# Nanobody replacements against elongation factor 1-beta

The target is elongation factor 1-beta from a Euryarchaeota archaeon: MPRPIRFVSMSGLFLHRAVRCAMGSVAVTFRIMPDDADTDLESIRSRVRSTLGSALRDLREQPVAFGLKAILAVAVVSDASGGSDPLEQSLAAIPGVGSVETVDVTLI

The starting binder is a nanobody, numbered sequentially rather than by an antibody scheme: QVQLQESGGGLVQAGGSLRLSCAASGSSVSDNLVTWYRQAPGKQREWVATMLANGNAVYASSVEGRFTLSRDNAKNTVYLQMNSLKPEDTAVYYCNLDAEDGGYWGQGTQVTVSS

Computed backbone of the complex, before any changes:
């Protein structure tokens, strides 16, 4: 019987202590690196959309070095227990992806 | 409005099999992430497996090779086939669906594996 936990903040201090104990949703940001500077980023972005479906909330490119761009994907999921590992594994399996890193987790 | 109903739990001997069902109404299992979690008494909730929106599945290492996800879009249902069950698989199993407007949970179904 999991239920989301609502927090009413009196200051900002309350939120950081509750991140892992809550049954609510978290926003997870992944940085997806292509395996080659010539890799088709549009193909990767399309597969990210089909993989995450309606959990996907934002998708953009981030320059990293000359000729190399990363993809930043934001997903909202109900439970971070076990972390972002299932989604990281699925994103890492996309053809053309070199690595996937979780760079932010925010309770929402 | 979105509702999930788990079923298929029960008591089974070690080495046996069960198939859990997560039937959804009010939202589609084909456009959303559907995840099974489990929780044993006194333990934290543990991720088991996720059915991705594209129909592929990912599994926790503790169940890979023994558990299989499948999806029947006509019945709007995700199944978890659990084979080669062990006493450590004993838990309440919860279905979770992550829709655009939020996450939804079923009530859970008890699985008990006796030695």
């Amino acid at each position: 019987m999991p239920r989301p936990i609502r927090f009413v903040s009196m200051s900002g201090l309350f939120l950081h202590r509750a991140v892992r104990c809550a049954m609510g949703s978290v926003a997870v940001t992944f940085r997806i690196m292509p395996d080659d500077a010539d890799t088709d980023l549009e193909s990767i972005r399309s597969r990210v959309r089909s993989t995450l479906g309606s959990a996907l909330r934002d998708l953009r490119e981030q320059p990293v070095a000359f000729g190399l761009k990363a993809i930043l994907a934001v997903a909202v999921v109900s439970d971070a227990s076990g972390g972002s590992d299932p989604l990281e594994q699925s994103l890492a399996a996309i053809p053309g992806v070199g690595s996937v890193e979780t760079v932010d987790v925010t309770l929402i | 409005q979105v509702q999930l109903q788990e079923s298929g739990g029960g008591l089974v001997q070690a080495g046996g099999s069960l198939r859990l069902s997560c039937a959804a109404s009010g939202s589609s299992v084909s456009d959303n992430l559907v995840t099974w979690y489990r929780q044993a008494p006194g333990k934290q909730r543990e991720w088991v497996a996720t059915m991705l929106a594209n129909g592929n599945a990912v599994y926790a290492s503790s169940v890979e090779g023994r558990f299989t996800l499948s999806r029947d879009n006509a019945k709007n249902t995700v199944y978890l086939q659990m084979n080669s069950l062990k006493p450590e698989d004993t838990a309440v199993y919860y279905c979770n669906l992550d829709a655009e407007d939020g996450g939804y949970w079923g009530q859970g179904t008890q699985v008990t594996v006796s030695s």

Nothing here is measured in a lab: every structure and every effect is a computed prediction.

## Round 1: L52->F

Problem: What does L52->F, in the binder's CDR2, do to the starting design?

Solution: It is predicted to be helpful, and the variant becomes the incumbent, the design to beat. Leucine rests against target T51 and S90. Phenylalanine keeps those contacts and also reaches target L52, P86 and L87, probably because its larger ring better fills this mostly nonpolar patch. Meanwhile, binder V58 gains contact with target Q89, and binder L33 loses target L87.

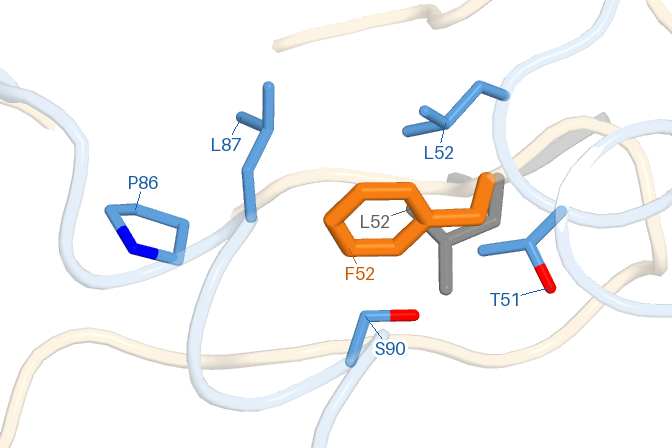
L52->F, with the old side chain gray, the new one orange, and target T51, L52, P86, L87 and S90 blue. Each close-up shows one of several predicted models, with close polar atoms joined by dashes; the description keeps to bonds found in a majority of the models.

## Round 2: D31->E

Problem: Does it matter if D31->E lengthens an acidic side chain in CDR1?

Solution: The replacement is predicted to be harmless, and the incumbent stays. Both residues hydrogen-bond to target S54 through their backbone, which may explain why side-chain length makes little difference.

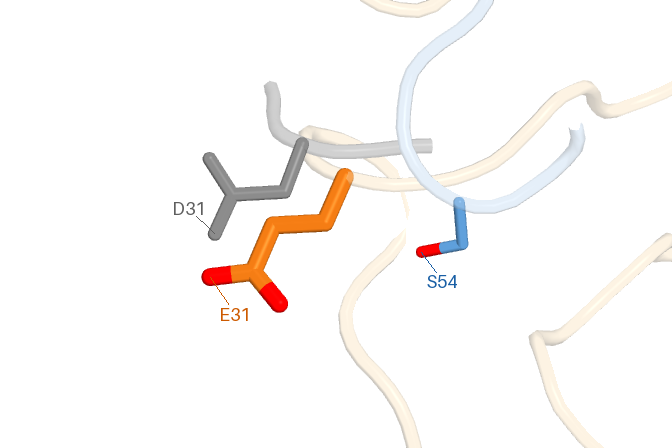
D31->E beside target S54.

## Round 3: L33->I and E100->K

Problem: What follows from pairing L33->I in CDR1 with the charge reversal E100->K in CDR3?

Solution: The predicted effect is positive, and both replacements join F52 in the incumbent. Isoleucine lies against target L52 and A55, as leucine does, and lysine keeps the backbone hydrogen bond to target R57. Binder D98 stops packing against target S78. These contacts do not explain the gain, and neither replacement can be credited alone.

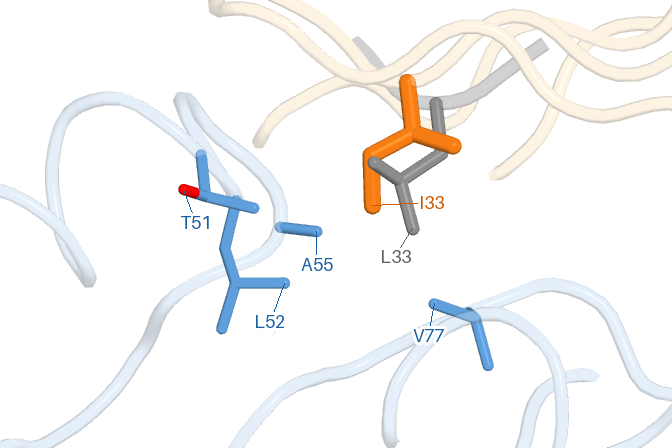
L33->I among target T51, L52, A55 and V77.

## Round 4: A99->V

Problem: How does the design respond to a branched side chain in CDR3, A99->V?

Solution: This is predicted to be harmful, so A99 is kept. Alanine's backbone hydrogen-bonds to target R57, whereas valine only grazes that residue, although binder D98 regains its packing against target S78. The added bulk may prevent the backbone from settling where the bond can form.

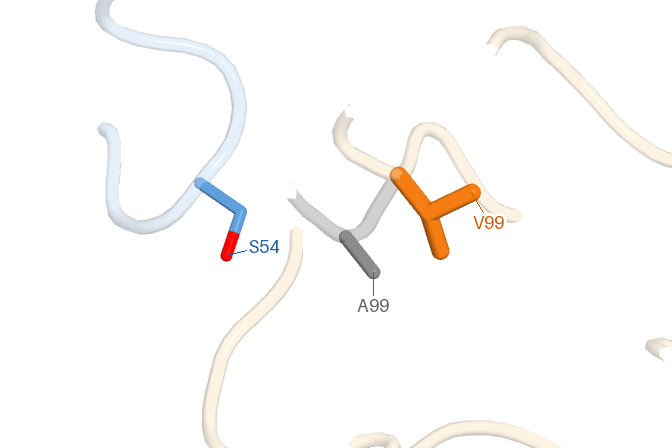
A99->V shown with target S54.

## Round 5: F52->R

Problem: What happens when F52->R exchanges the CDR2 ring for a long, positively charged side chain?

Solution: The predicted effect is strongly negative, and F52 remains. The variant cannot be placed reliably on the target, so its contacts are unknown. A plausible cause is that the patch around target L52, P86 and L87 suits a nonpolar ring and offers little to offset burying a charge.

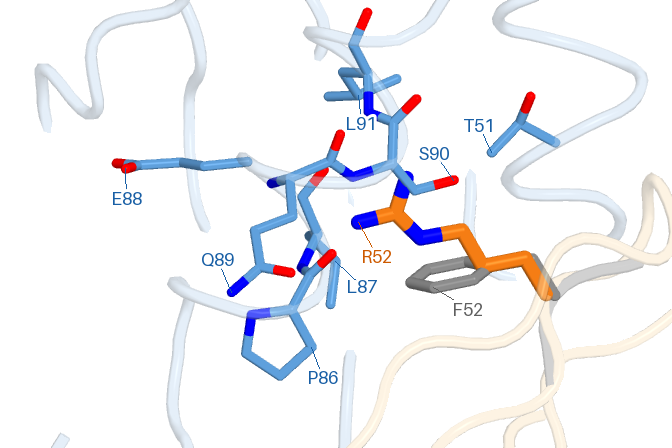
F52->R laid onto the earlier design's pose, near target T51, P86, L87 and S90.

## Round 6: N54->L and V58->N

Problem: In CDR2, N54->L removes an amide and V58->N adds one. What is the net result?

Solution: The pair is predicted to be harmful and is dropped. L54 retains the backbone bond and packing with target S50, but loses asparagine's packing and hydrogen bond with target T51. N58 trades valine's nonpolar contact with target P86 for a hydrogen bond to its backbone. Either change could account for the decline.

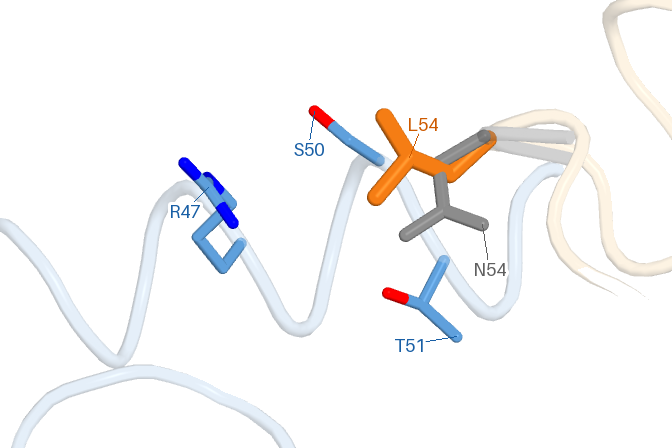
N54->L alongside target R47, S50 and T51.

## Round 7: T50->S and A53->L

Problem: How does CDR2 fare when T50->S trims one side chain and A53->L enlarges another?

Solution: The predicted effect is large and negative, leaving the incumbent in place. Binder position 50 hardly meets target P86 with either residue. L53 keeps alanine's backbone bond to target T51 and adds packing against target T51, L52 and G53.

Elsewhere, binder D31 loses a hydrogen bond to target S54, while binder I33 and N54 stop packing against target A55 and S50, respectively. Leucine may wedge its neighbours away, though T50->S could also contribute.

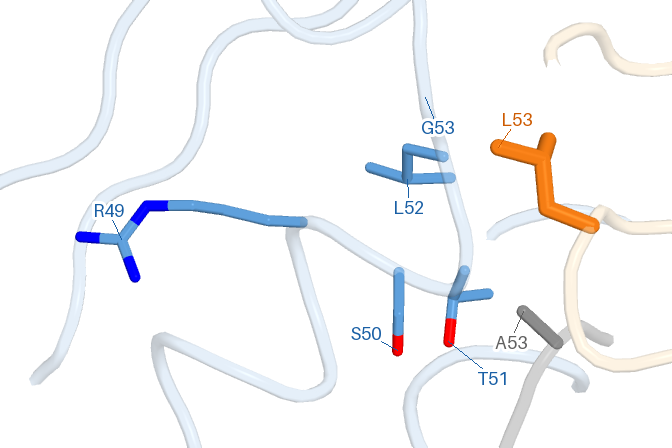
A53->L next to the target stretch from R49 to G53.

## Round 8: I33->V and N54->P

Problem: What comes of combining I33->V in CDR1 with N54->P in CDR2?

Solution: Together they are predicted to be very harmful, and neither is kept. The shorter valine touches target L52 but no longer A55. Proline still sits against target S50 and T51 but hydrogen-bonds to neither, consistent with its lack of a backbone NH or polar side chain.

The binder also shifts: its F52 loses target L52, and its framework residues Y37 and R45 engage target D79. The share due to each replacement is unclear.

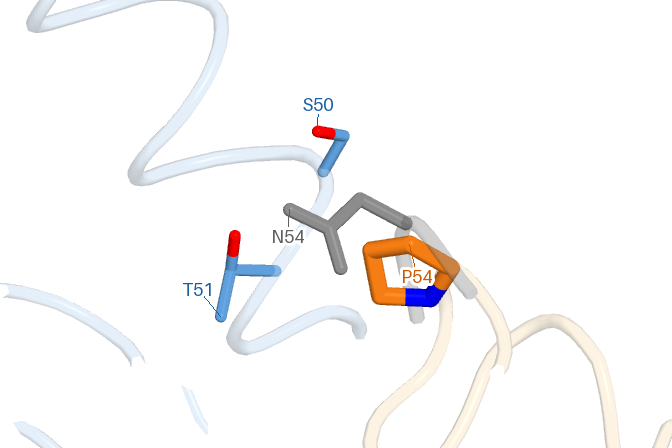
N54->P with target S50 and T51.

## Round 9: N32->H and F52->N

Problem: Suppose N32->H adds a ring to CDR1 while F52->N removes one from CDR2. How does the design compare?

Solution: The predicted effect is strongly negative, so the incumbent stands. In the incumbent, N32 hydrogen-bonds to target S54 and F52 covers the nonpolar patch, but the variant yields no trustworthy arrangement to compare. Round 5 makes the loss of phenylalanine a reasonable suspect, without clearing histidine.

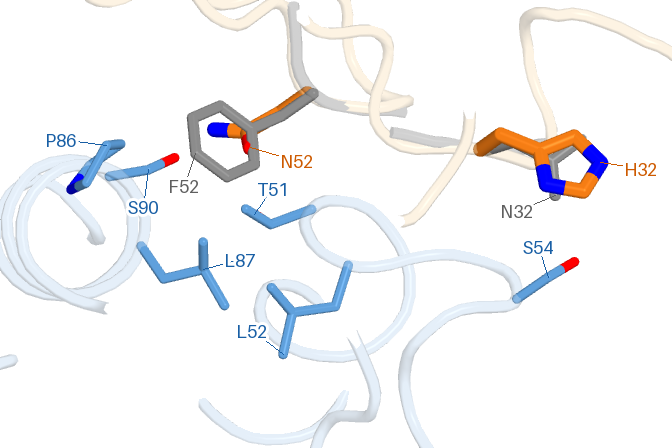
F52->N and N32->H overlaid on the earlier design's pose, with target T51, L52, S54, P86, L87 and S90.

## Round 10: G103->R

Problem: What is the effect of giving a CDR3 glycine a long side chain through G103->R?

Solution: It is predicted to be very harmful, and glycine stays. G103 only brushes target S25 and S78. Arginine presses against target G24 and S78, but binder A99 loses its backbone bond to target R57, as in round 4. The loop may depend on glycine's small size or flexibility to hold that bond.

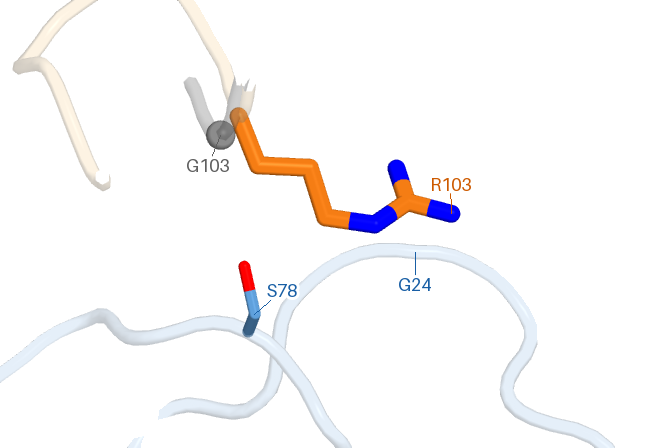
G103->R near target G24 and S78.

## Round 11: N54->D

Problem: Does turning a CDR2 amide into an acid, N54->D, change the outlook?

Solution: The predicted effect is neutral, and the incumbent keeps N54. Aspartate reproduces the backbone bond to target S50, the hydrogen bond to target T51 and the packing against both. Set beside leucine and proline, this suggests that a compact, hydrogen-bonding residue suits the site, charged or not.

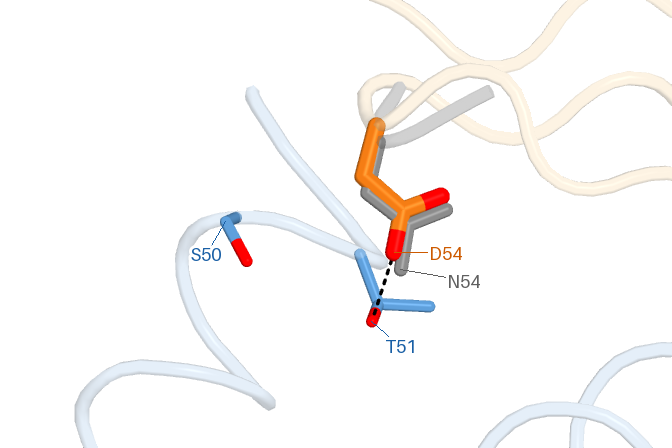
N54->D beside target S50 and T51.

## Round 12: I33->A and A53->W

Problem: I33->A shrinks a CDR1 side chain, and A53->W expands one in CDR2. Where does that leave the design?

Solution: The combination is predicted to be highly harmful and is discarded. No dependable model of the complex emerges. Alanine may be too short for isoleucine's contacts with target L52 and A55, and tryptophan may crowd the backbone bond to target T51, but neither idea is tested separately.

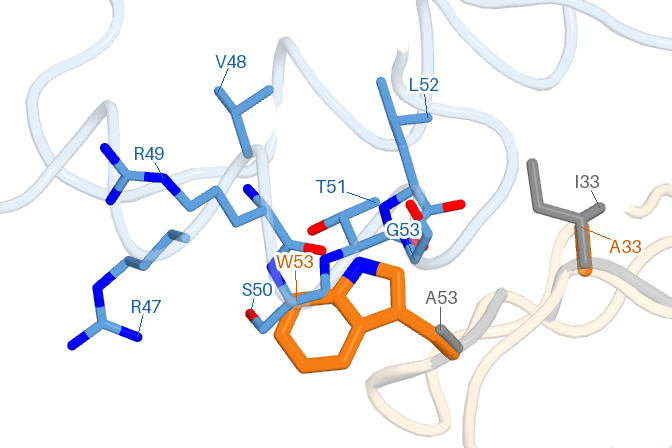
A53->W and I33->A placed on the earlier design's pose, with target R47 through G53.

## Round 13: V58->S

Problem: How does the small, polar replacement V58->S in CDR2 play out?

Solution: Its predicted effect is negative, so valine is retained. V58 leans on target P86, which serine scarcely reaches. Binder F52 also loses contact with target L52, and binder R45 loses its backbone bond to target S81. Proline's ring seems to favor a nonpolar partner, a reading that also fits V58->N in round 6.

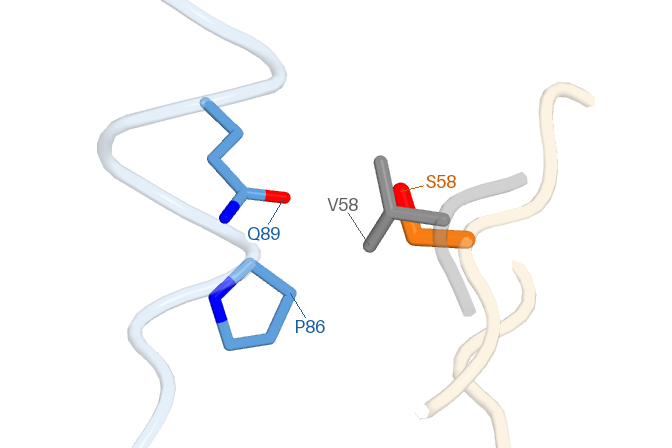
V58->S with target P86 and Q89.

## Round 14: A53->I and D98->I

Problem: What if isoleucine enters both CDR2 and CDR3, through A53->I and D98->I?

Solution: The predicted effect is strongly negative, and the incumbent is unchanged. I53 touches target S50 and T51 but lacks alanine's backbone bond to T51. I98 gives up aspartate's packing against target V77 and hydrogen bonds to target S78, instead meeting target A55 and V76 and bonding through its backbone to target S54.

The binder moves, and its D31 loses its bonds to target S54. The new nonpolar contacts apparently cannot make up for the lost hydrogen bonds, whichever replacement is responsible.

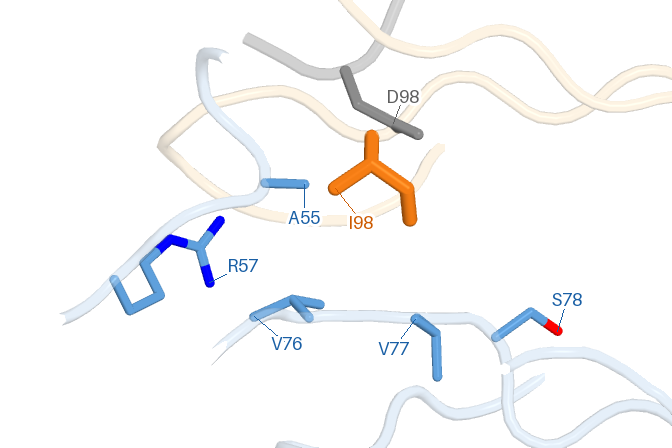
D98->I among target A55, R57, V76, V77 and S78.

## Round 15: N32->S

Problem: What does shortening a polar CDR1 side chain with N32->S do?

Solution: It is predicted to be harmless, though it is not carried forward. Asparagine's hydrogen bond to target S54 disappears, and serine makes no lasting contact. New interactions may compensate: the backbone of binder K100 bonds to target S54, and binder D98 and W105 pack against target S78 and A80, respectively.

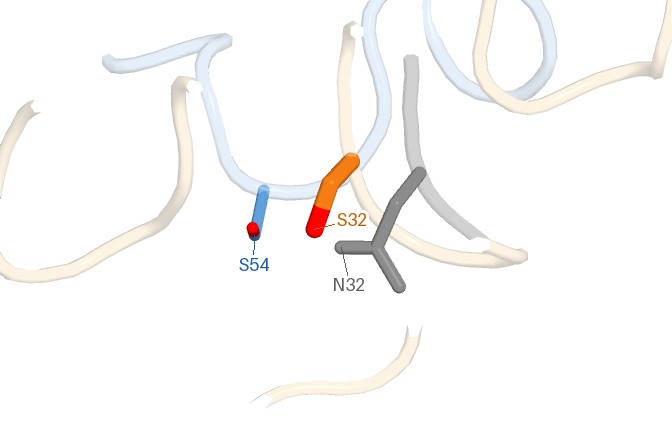
N32->S near target S54.

## Round 16: F52->L and N56->I

Problem: How do two aliphatic replacements in CDR2, F52->L and N56->I, affect the design?

Solution: They are predicted to be very harmful, and neither is adopted. Leucine holds target T51 and S90 but gives up target L52, P86 and L87, while binder I33 loses target A55. Binder position 56 has no persistent contact before or after. Undoing round 1 probably explains part of the drop, although I56 may add to it.

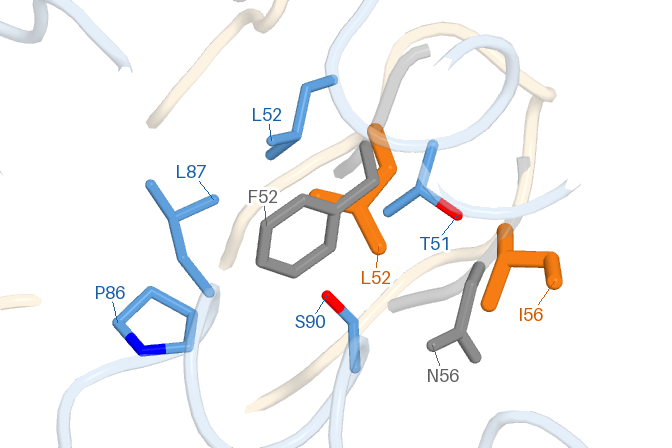
F52->L and N56->I with target T51, L52, P86, L87 and S90.

## Round 17: N56->D

Problem: What results from adding a negative charge to CDR2 with N56->D?

Solution: The predicted effect is neutral, and N56 remains. Asparagine has no stable partner on the target, and aspartate only skims target R47. Opposite charges can attract, but this encounter is probably too marginal to matter.

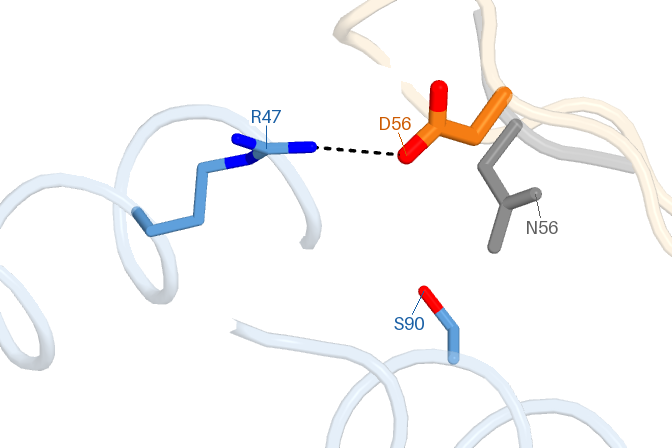
N56->D shown with target R47 and S90.

## Round 18: K100->D

Problem: How does the design take K100->D, a switch from positive to negative in CDR3?

Solution: The switch is predicted to be harmless, and the incumbent keeps K100. Aspartate, like lysine and glutamate, bonds to target R57 through its backbone, so charge seems unimportant here. This hints that L33->I drives the gain in round 3, although it is never tried alone.

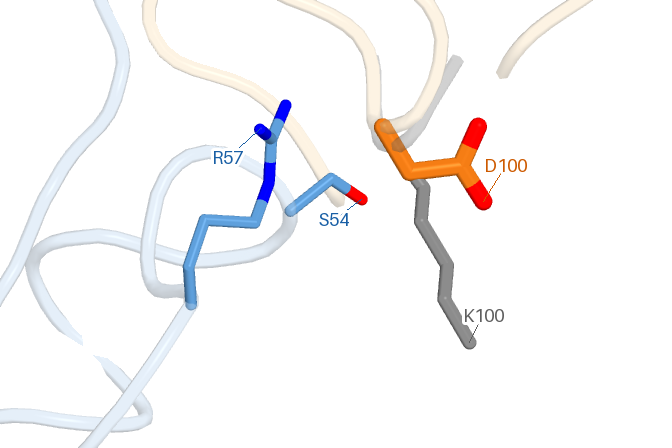
K100->D alongside target S54 and R57.

## The design with L52->F, L33->I and E100->K

The best design overall is the incumbent from round 3. Its replacements together have a large positive predicted effect relative to the start, and its interface is modelled with confidence.

Its sequence is: QVQLQESGGGLVQAGGSLRLSCAASGSSVSDNIVTWYRQAPGKQREWVATMFANGNAVYASSVEGRFTLSRDNAKNTVYLQMNSLKPEDTAVYYCNLDAKDGGYWGQGTQVTVSS

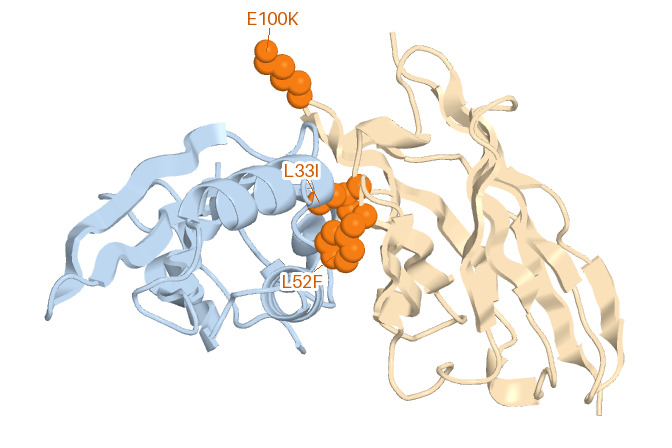
The whole final complex, with the target pale blue, the binder pale orange, and the side chains from L52->F, L33->I and E100->K as orange spheres.

## What this target wants from a binder

The predictions favor a nonpolar center surrounded by hydrogen bonds. The clearest preference is for phenylalanine at binder position 52, spanning target T51, L52, P86, L87 and S90. Branched nonpolar side chains support it: binder V58 against target P86 and, less certainly, binder I33 against target L52 and A55.

Around that center, the models favor asparagine or aspartate at binder position 54 for bonding to target S50 and T51. The best design also keeps binder N96 and D98 bonded to target S78, and the backbone of binder D31 bonded to target S54. Small residues at binder A53, A99 and G103 appear to preserve the backbone fit. Binder positions 31, 32, 56 and 100 each tolerate the polar alternative tried alone there. The binder's framework residues Y37, R45, W47 and W105 also meet the target, but their preferences are untested.

The predictions argue against removing the ring at binder position 52, making position 58 polar, or enlarging positions 99 and 103. On the weaker evidence of paired replacements, they also disfavor bulk at 53, a shorter side chain at 33, and nonpolar residues at 54 or 98.